# Side-chain swaps in a minibinder against an abasic site processing protein

The target, from Sphingobacteriales bacterium UPWRP_1: MCGRYVLIASENEVKTTFRISVLEEPLVPNYNAFPTSRMPVITNVQPDVLHLFRWGLIPHWAKDLTIGAKMINARAETLFEKPAFKFPALHQRCLVPANGYFEWYHFNGVKSPFFISCASHQLFAFAGLWSKWNSSTPPQTIYSFTIITVPPVNSIAHLHNRMPLILSPDLYDSWLSATAKPDDIVPMLTTPDMDMEFYPVSNLVNHAANNSPEVIAPL

The starting binder, 68 residues long: NKKEEEEEFRKEIFEIFKNFTLKQLKRLYKRYKKHLKKYKKKGDKKKERKSKIMLEILEYLIKKKEKQ

Predicted starting complex, target first:
């Protein structure tokens, strides 16, 4: 499960990388984004706008928002089989800007956090899905997202058996295309051909309230 | 005291990496050599010292795996 990530890029870096013209809210550095955080995304319906959506997808049919806690990731292999993800995969895709993410290496009851990043790009995007949820009791609207996962590349397979789907920059337009069909989407839902870097970090990341550069400092 | 902290750090690092493959250890070694150069240039003696300890442990584990 990919349950923690980093976005510390400047507004200018995000604007240039993703061709954003409008930010809904000021971009605040986040060294330790956790589930339920409001994080920047770029949607297929407004590809020049940087939105802040809740991490943990709340399906439009949900009775309350608690299901979102279980919906922080979506497996690419079953994306079109899951009621929560089938419609979003076709109609409600997003890019999730990131500088890297964390995984916990588990061995003999020991949990050791590692920071994982892309060797070729300091700023990149996960492939995500988004949803709009409306409640009448009380009246509220929540926009939320999930991060698609795939099997890991070999360089990090020892750390965890999943990775977030990191899109190469040449796929951003295709992923956000308003006219994309399953035949356009499915080829993008595979483990990327890219090299990943990793190093251990301290247990500061274990406490969600820690949001400082020391969270990503090498151990 | 600082000597006790360093010994605990060495034990922690050894436990994390003792079952990593030779290829994974060599990748980490290469990365920590870059970290060491960076911290020497910055004059960050605490992080420089930690990077040296990391490289010592990684070098030991690499040599051990090369004998297998």
């Amino acid at each position: 499960m990919c349950g923690r990530y980093v976005l510390i890029a400047s507004e200018n870096e995000v604007k240039t990388t993703f061709r954003i013209s409008v930010l809904e809210e000021p971009l605040v550095p986040n060294y330790n984004a956790f589930p339920t955080s409001r994080m920047p995304v770029i949607t297929n319906v407004q590809p020049d706008v940087l939105h802040l959506f809740r991490w943990g997808l709340i399906p439009h049919w949900a009775k309350d928002l608690t299901i979102g806690a279980k919906m922080i990731n979506a497996r690419a292999e079953t994306l079109f089989e899951k009621p929560a993800f089938k419609f979003p995969a076709l109609h409600q895709r997003c890019l999730v800007p990131a500088n890297g993410y964390f995984e916990w290496y588990h061995f003999n009851g020991v949990k050791s956090p590692f920071f994982i990043s892309c060797a070729s790009h300091q700023l990149f995007a996960f492939a995500g899905l988004w949803s709009k949820w409306n409640s009448s009791t009380p009246p509220q609207t929540i926009y939320s997202f999930t991060i698609i996962t795939v099997p890991p590349v070999n360089s990090i397979a020892h750390l965890h058996n999943r990775m977030p789907l990191i899109l190469s920059p040449d796929l951003y337009d295709s992923w956000l295309s308003a006219t994309a069909k399953p035949d356009d989407i499915v080829p993008m839902l595979t483990t990327p051909d890219m090299d990943m870097e990793f190093y251990p970090v301290s247990n500061l990341v274990n406490h969600a309230a820690n949001n400082s550069p020391e969270v990503i400092a090498p151990l | 005291n600082k000597k006790e902290e360093e010994e605990e750090f060495r034990k922690e690092i050894f436990e994390i990496f003792k079952n990593f493959t030779l290829k994974q250890l060599k990748r980490l070694y290469k990365r920590y050599k870059k970290h060491l150069k960076k911290y020497k240039k910055k004059g960050d003696k605490k992080k420089e010292r930690k990077s040296k300890i990391m490289l010592e442990i990684l070098e030991y584990l690499i040599k051990k795996k090369e004998k297998q």

The site on the target is built around strands carrying Tyr105, Phe107, Phe114, Phe198, Tyr199 and Pro200. It also includes His158, the acidic Asp195, Glu197 and Glu214, and the terminal Pro218 and Leu219. The binder meets it with three helices and the loop after helix 1. Throughout, residues numbered above 100 are the target's and the rest are the binder's. All structures and binding outcomes here are predictions, with no experimental measurements behind them.

## F9H and K34R

In the starting binder, Phe9 on helix 1 rests against the target's Leu219, while Lys34 on helix 2 has no lasting partner. Swapping them for histidine and arginine gives a predicted gain, and this design becomes the current lead. His9 keeps the Leu219 contact, and Arg34 forms a salt bridge with Glu197. Arginine's longer reach may explain the gain, although neither swap is tested alone.

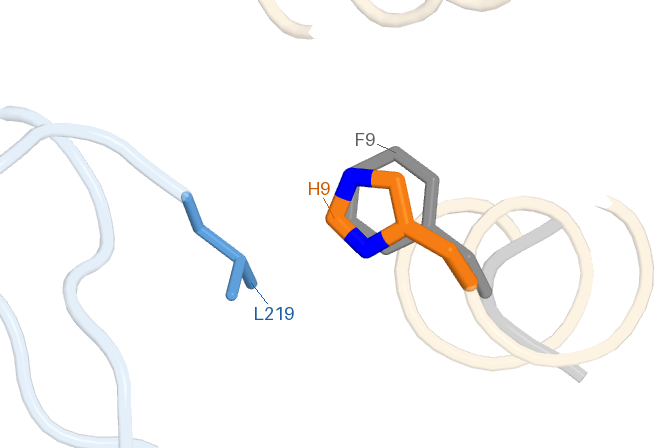
F9H beside Leu219, with the old side chain in gray, the new one in orange and the target in blue. The close-ups each come from a single predicted structure, whose polar contacts are dashed; only those that persist from model to model count as bonds in the text.

## E12R

Glu12 on helix 1, which only grazes Leu219, becomes arginine. Computed binding stays about level, and the swap is not kept. Arg12 lies against Leu219 and hydrogen-bonds to Asn203, but such a bond may do little more than replace one with water.

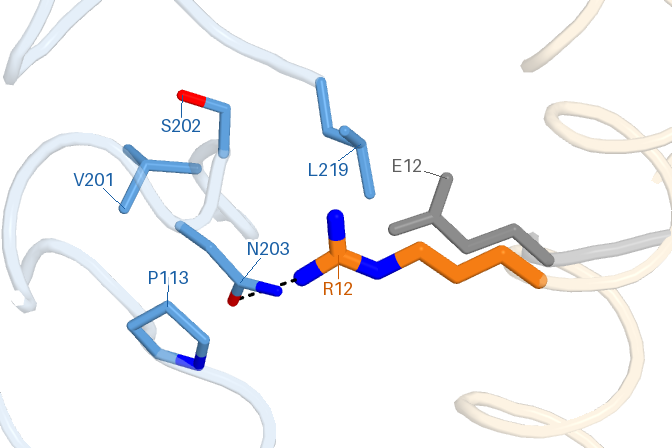
E12R among the target's Pro113, Val201, Ser202, Asn203 and Leu219.

## Q24Y and Y39A

Two helix 2 residues change: Gln24, which touches and hydrogen-bonds to His158, and Tyr39, which leans on Pro218. The modelled interaction gets much weaker. Tyr24 still touches His158 but loses the hydrogen bond, and Ala39 has no stable contact. The binder shifts, separating Lys18 from Phe107, Arg34 from Glu197 and His35 from Tyr199. Either the added bulk at 24 or the missing ring at 39 could be responsible.

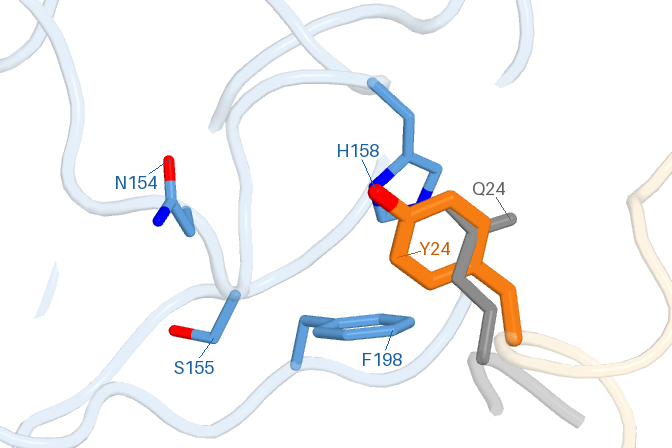
Q24Y near the target's Asn154, Ser155, His158 and Phe198.

## Q24R and L28I

Here Gln24, the partner of His158, becomes arginine, and Leu28, seated on Phe198 and Tyr199, becomes isoleucine. The result is a large predicted loss. The binder sits differently, with Arg24 hydrogen-bonded to the Leu219 backbone and Ile28 out of steady contact. A long cation may suit His158 poorly, or isoleucine's branch near the backbone may not fit where leucine does.

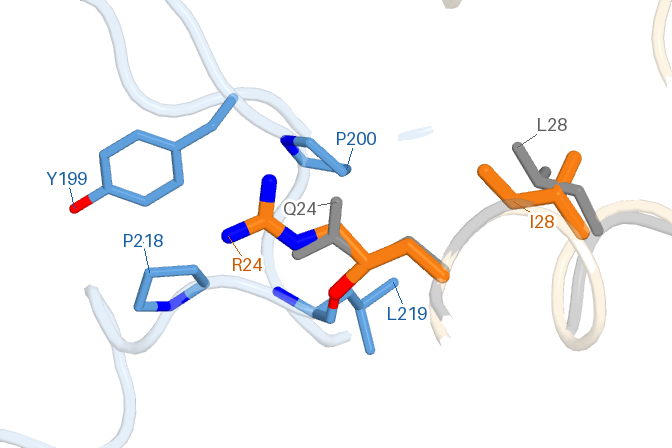
Q24R and L28I with the target's Tyr199, Pro200, Pro218 and Leu219, the old binder superposed on the new pose.

## I16T and N19Y

Threonine replaces Ile16, which contacts Ser112 and Phe114 from helix 1, and tyrosine replaces Asn19, a loop residue against Phe107. Computed binding goes down sharply. In a different pose, Thr16 meets Tyr105, Phe114 and His158, while Tyr19 finds no regular partner. A smaller, more polar residue at 16 plausibly covers the aromatic surface less well, but the tyrosine may contribute too.

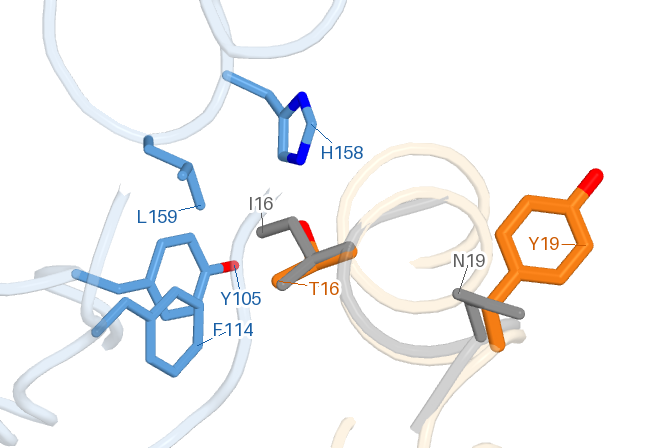
I16T and N19Y with the target's Tyr105, Phe114, His158 and Leu159, the old binder superposed on the new pose.

## N19A

This design trims Asn19, next to Phe107, to alanine. Predicted binding is essentially unchanged, so the current lead stands. Ala19 still touches Phe107, suggesting that the contact does not need an amide.

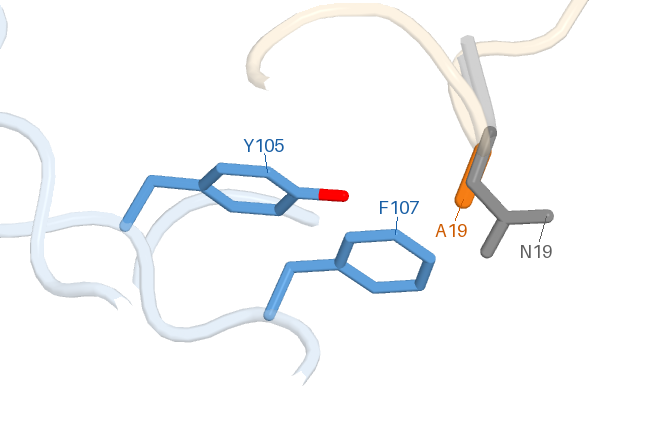
N19A beside the target's Tyr105 and Phe107.

## E15Y and I16F

Aromatic rings replace two neighbors on helix 1: Glu15, which brushes Phe107, and Ile16, which lies on Ser112 and Phe114. The pair is computed to be unfavorable. The binder docks differently, placing Phe16 among Tyr105, Phe114, Leu159 and Phe198 and leaving Tyr15 without a steady contact. The phenyl ring may be too bulky for the original arrangement, though its effect is not isolated.

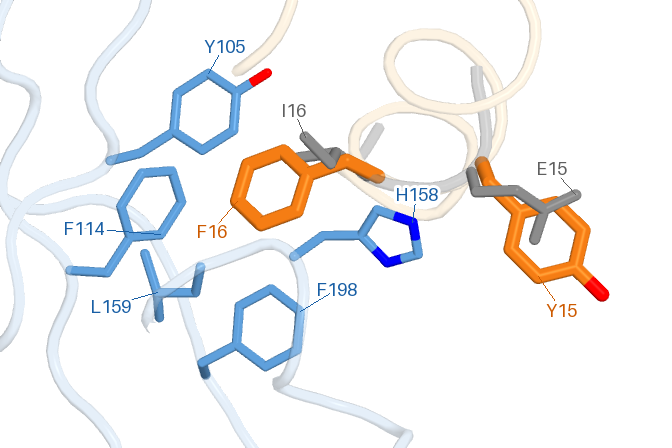
E15Y and I16F with the target's Tyr105, Phe114, Leu159 and Phe198, the old binder superposed on the new pose.

## E12K and F17Y

Glu12, at the fringe of Leu219, becomes lysine, and Phe17, pressed against Phe114 and Pro200, becomes tyrosine. Predicted binding is far weaker. The binder takes another orientation, with Lys12 at His158 and Tyr17 at Tyr105. Since position 12 tolerates arginine's positive charge, the likelier cause is the hydroxyl added to a nonpolar contact at 17.

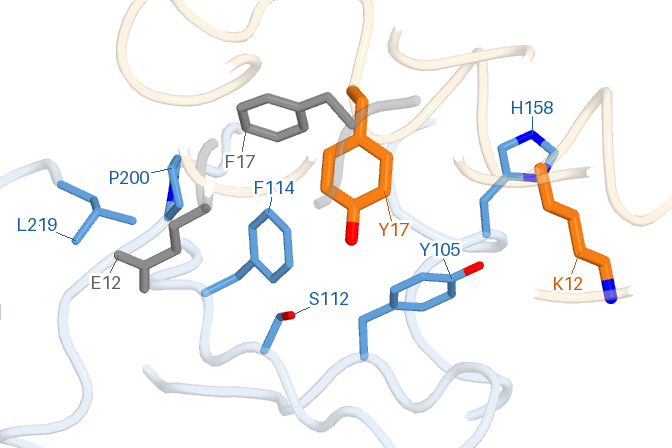
E12K and F17Y with the target's Tyr105, Phe114, His158, Pro200 and Leu219.

## E15Y and R27E

Glu15, in slight contact with Phe107, again becomes tyrosine. Glutamate also replaces Arg27 on helix 2, which forms a salt bridge with Asp195 and a hydrogen bond to the Met196 backbone. A large predicted loss follows. Tyr15 touches Phe107 and Val110 and hydrogen-bonds to the Phe107 backbone, but Glu27 holds neither of arginine's partners, and the binder's Tyr32 leaves Pro200. Placing an acid near Asp195 probably outweighs anything the tyrosine adds.

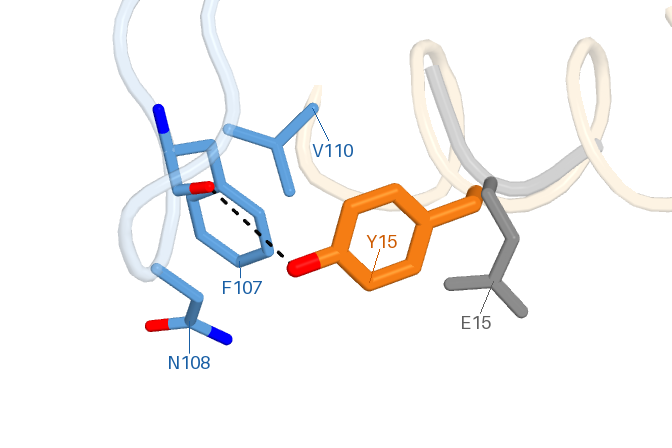
E15Y near the target's Phe107, Asn108 and Val110.

## F17Y and Q24S

Tyrosine replaces Phe17 at Phe114 and Pro200, while serine replaces Gln24 at His158. The combination is computed to be strongly unfavorable. No reliable pose emerges, so contacts cannot explain the result. The extra hydroxyl at 17 is again a suspect, and serine may be too short to reach His158.

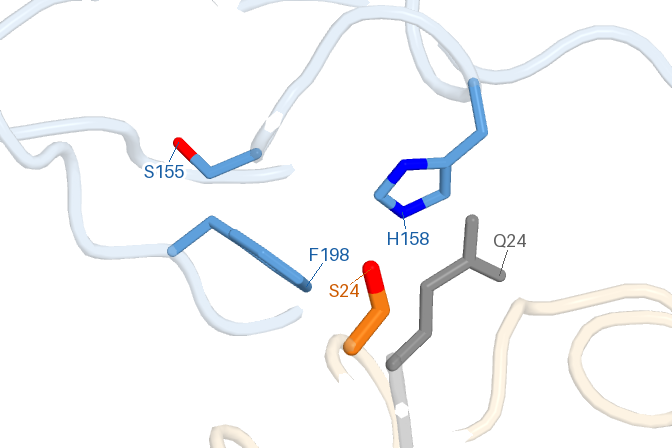
Q24S near the target's Ser155, His158 and Phe198.

## F17P and F20Y

Phe17, on Phe114 and Pro200, becomes proline, and the loop residue Phe20, nestled among Tyr105, Phe114 and His158, becomes tyrosine. Computed binding falls steeply, and the binder's placement is uncertain. Proline removes an aromatic ring and probably disturbs helix 1, so the effect of the hydroxyl at 20 cannot be judged.

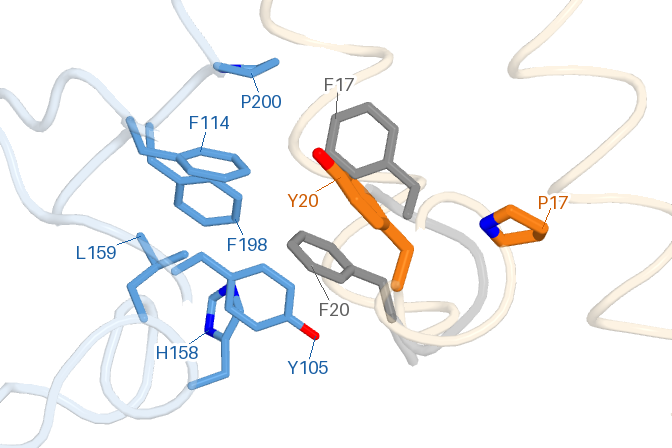
F17P and F20Y overlaid on the earlier pose, with the target's Tyr105, Phe114, His158 and Pro200.

## F20M

Phe20 now changes alone, offering methionine to Tyr105, Phe114 and His158. The modelled interaction gets far weaker. Met20 contacts Phe198 instead, and the binder shifts: Ile16 reaches Tyr105, but Lys18 loses Phe107, Tyr32 loses Pro200 and Arg34 loses Glu197. Hydrophobicity alone appears insufficient here, perhaps because a flat, rigid ring fits the surrounding target rings better than a flexible chain.

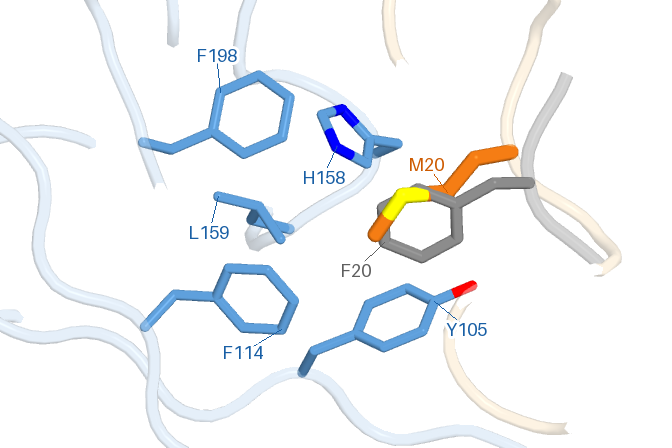
F20M among the target's Tyr105, Phe114, His158, Leu159 and Phe198.

## L28N

Leu28, which covers Phe198 and Tyr199 from helix 2, becomes asparagine. This single swap brings a large predicted loss and leaves no trustworthy pose to inspect. The two side chains are broadly similar in shape, so polarity is the likely problem: an amide buried against these rings would give up water with little in return.

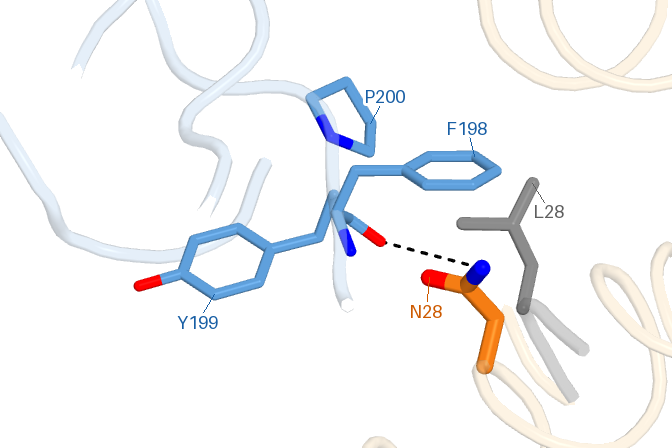
L28N beside the target's Phe198, Tyr199 and Pro200.

## H35F

Farther along helix 2, His35 lies against Tyr199 and Pro218 and is swapped for phenylalanine. Computed binding goes up, making this design the current lead. Phe35 keeps both partners, although the binder's Arg31 no longer touches Tyr199. With no new partner to explain the gain, the likely reason is that a nonpolar ring suits tyrosine and proline better and is easier to bury than imidazole.

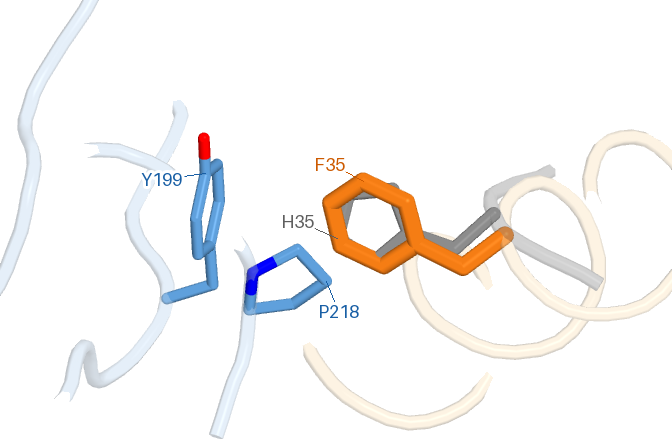
H35F beside the target's Tyr199 and Pro218.

## E8A and R31T

Alanine replaces Glu8, which has no persistent target contact, and threonine replaces Arg31, which forms a salt bridge with Glu197. The modelled interaction is about as strong as before, and neither swap is kept. Ala8 remains unengaged, while Thr31 gives up the salt bridge and touches Tyr199. That contact may compensate, or Arg34 may be partner enough for Glu197.

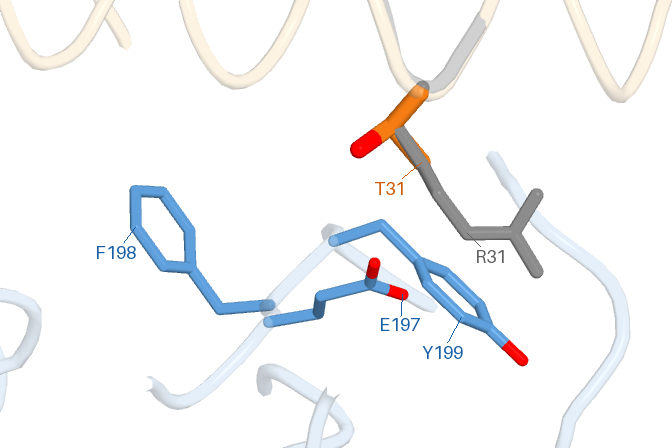
R31T near the target's Glu197, Phe198 and Tyr199.

## Q24N

Gln24, hydrogen-bonded to His158, is shortened to asparagine. There is no clear predicted gain or loss, and glutamine stays. Asn24 preserves the bond and the contact with His158 and also touches Phe198. The amide may therefore matter more than its exact reach, which fits the losses with tyrosine, arginine and serine, although each of those comes with a second swap.

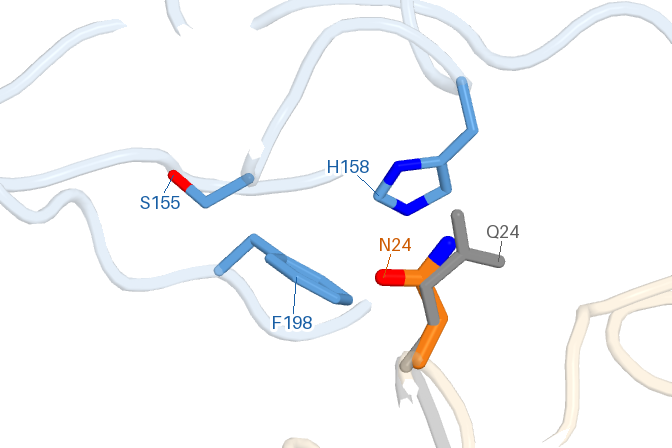
Q24N near the target's Ser155, His158 and Phe198.

## N1S

The binder's first residue, Asn1, has no sustained contact with the target and becomes serine. Computed binding holds steady, and the swap is not adopted. Ser1 is likewise unengaged, as expected for a chain end away from the interface.

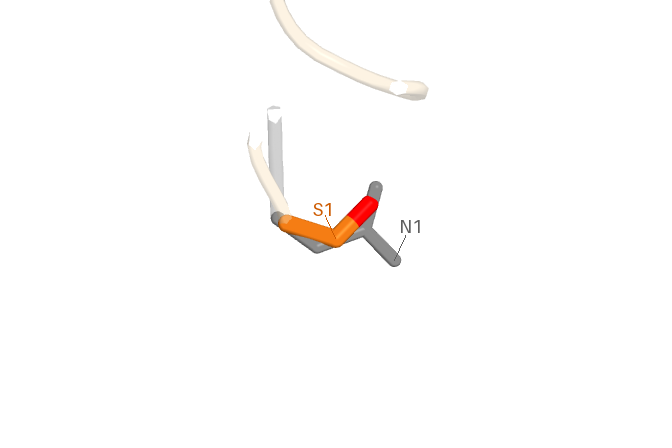
N1S, with no target residue near enough to draw.

## The resulting binder and what the target favors

The best design carries F9H, K34R and H35F. Its predicted binding is far stronger than that of the starting binder, and its interface is modelled with confidence.

Its sequence: NKKEEEEEHRKEIFEIFKNFTLKQLKRLYKRYKRFLKKYKKKGDKKKERKSKIMLEILEYLIKKKEKQ

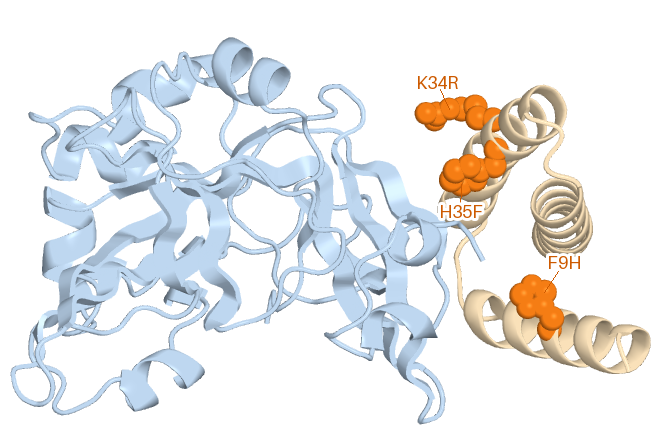
The final complex, with the target in pale blue, the binder in pale orange and the changed side chains as orange spheres.

The predictions favor a nonpolar core on the target's aromatic strands. The clearest cases are the binder's Phe20, against Tyr105, Phe114 and His158, and Leu28, against Phe198 and Tyr199. Phenylalanine is also preferred to histidine at 35, over Tyr199 and Pro218. Ile16 and Phe17 appear worth preserving around Phe114, though that evidence comes from paired swaps.

Around this core, the models favor an amide at 24 for His158 and arginine at 27 for Asp195. Arg34, facing Glu197, is favorable in combination with His9. Positions 1, 8, 12, 19 and 31 each accept at least one swap with little predicted effect. The changes to avoid are methionine in place of the ring at 20 and a polar residue at 28, and probably also a hydroxyl or proline at 17 and a negative charge at 27.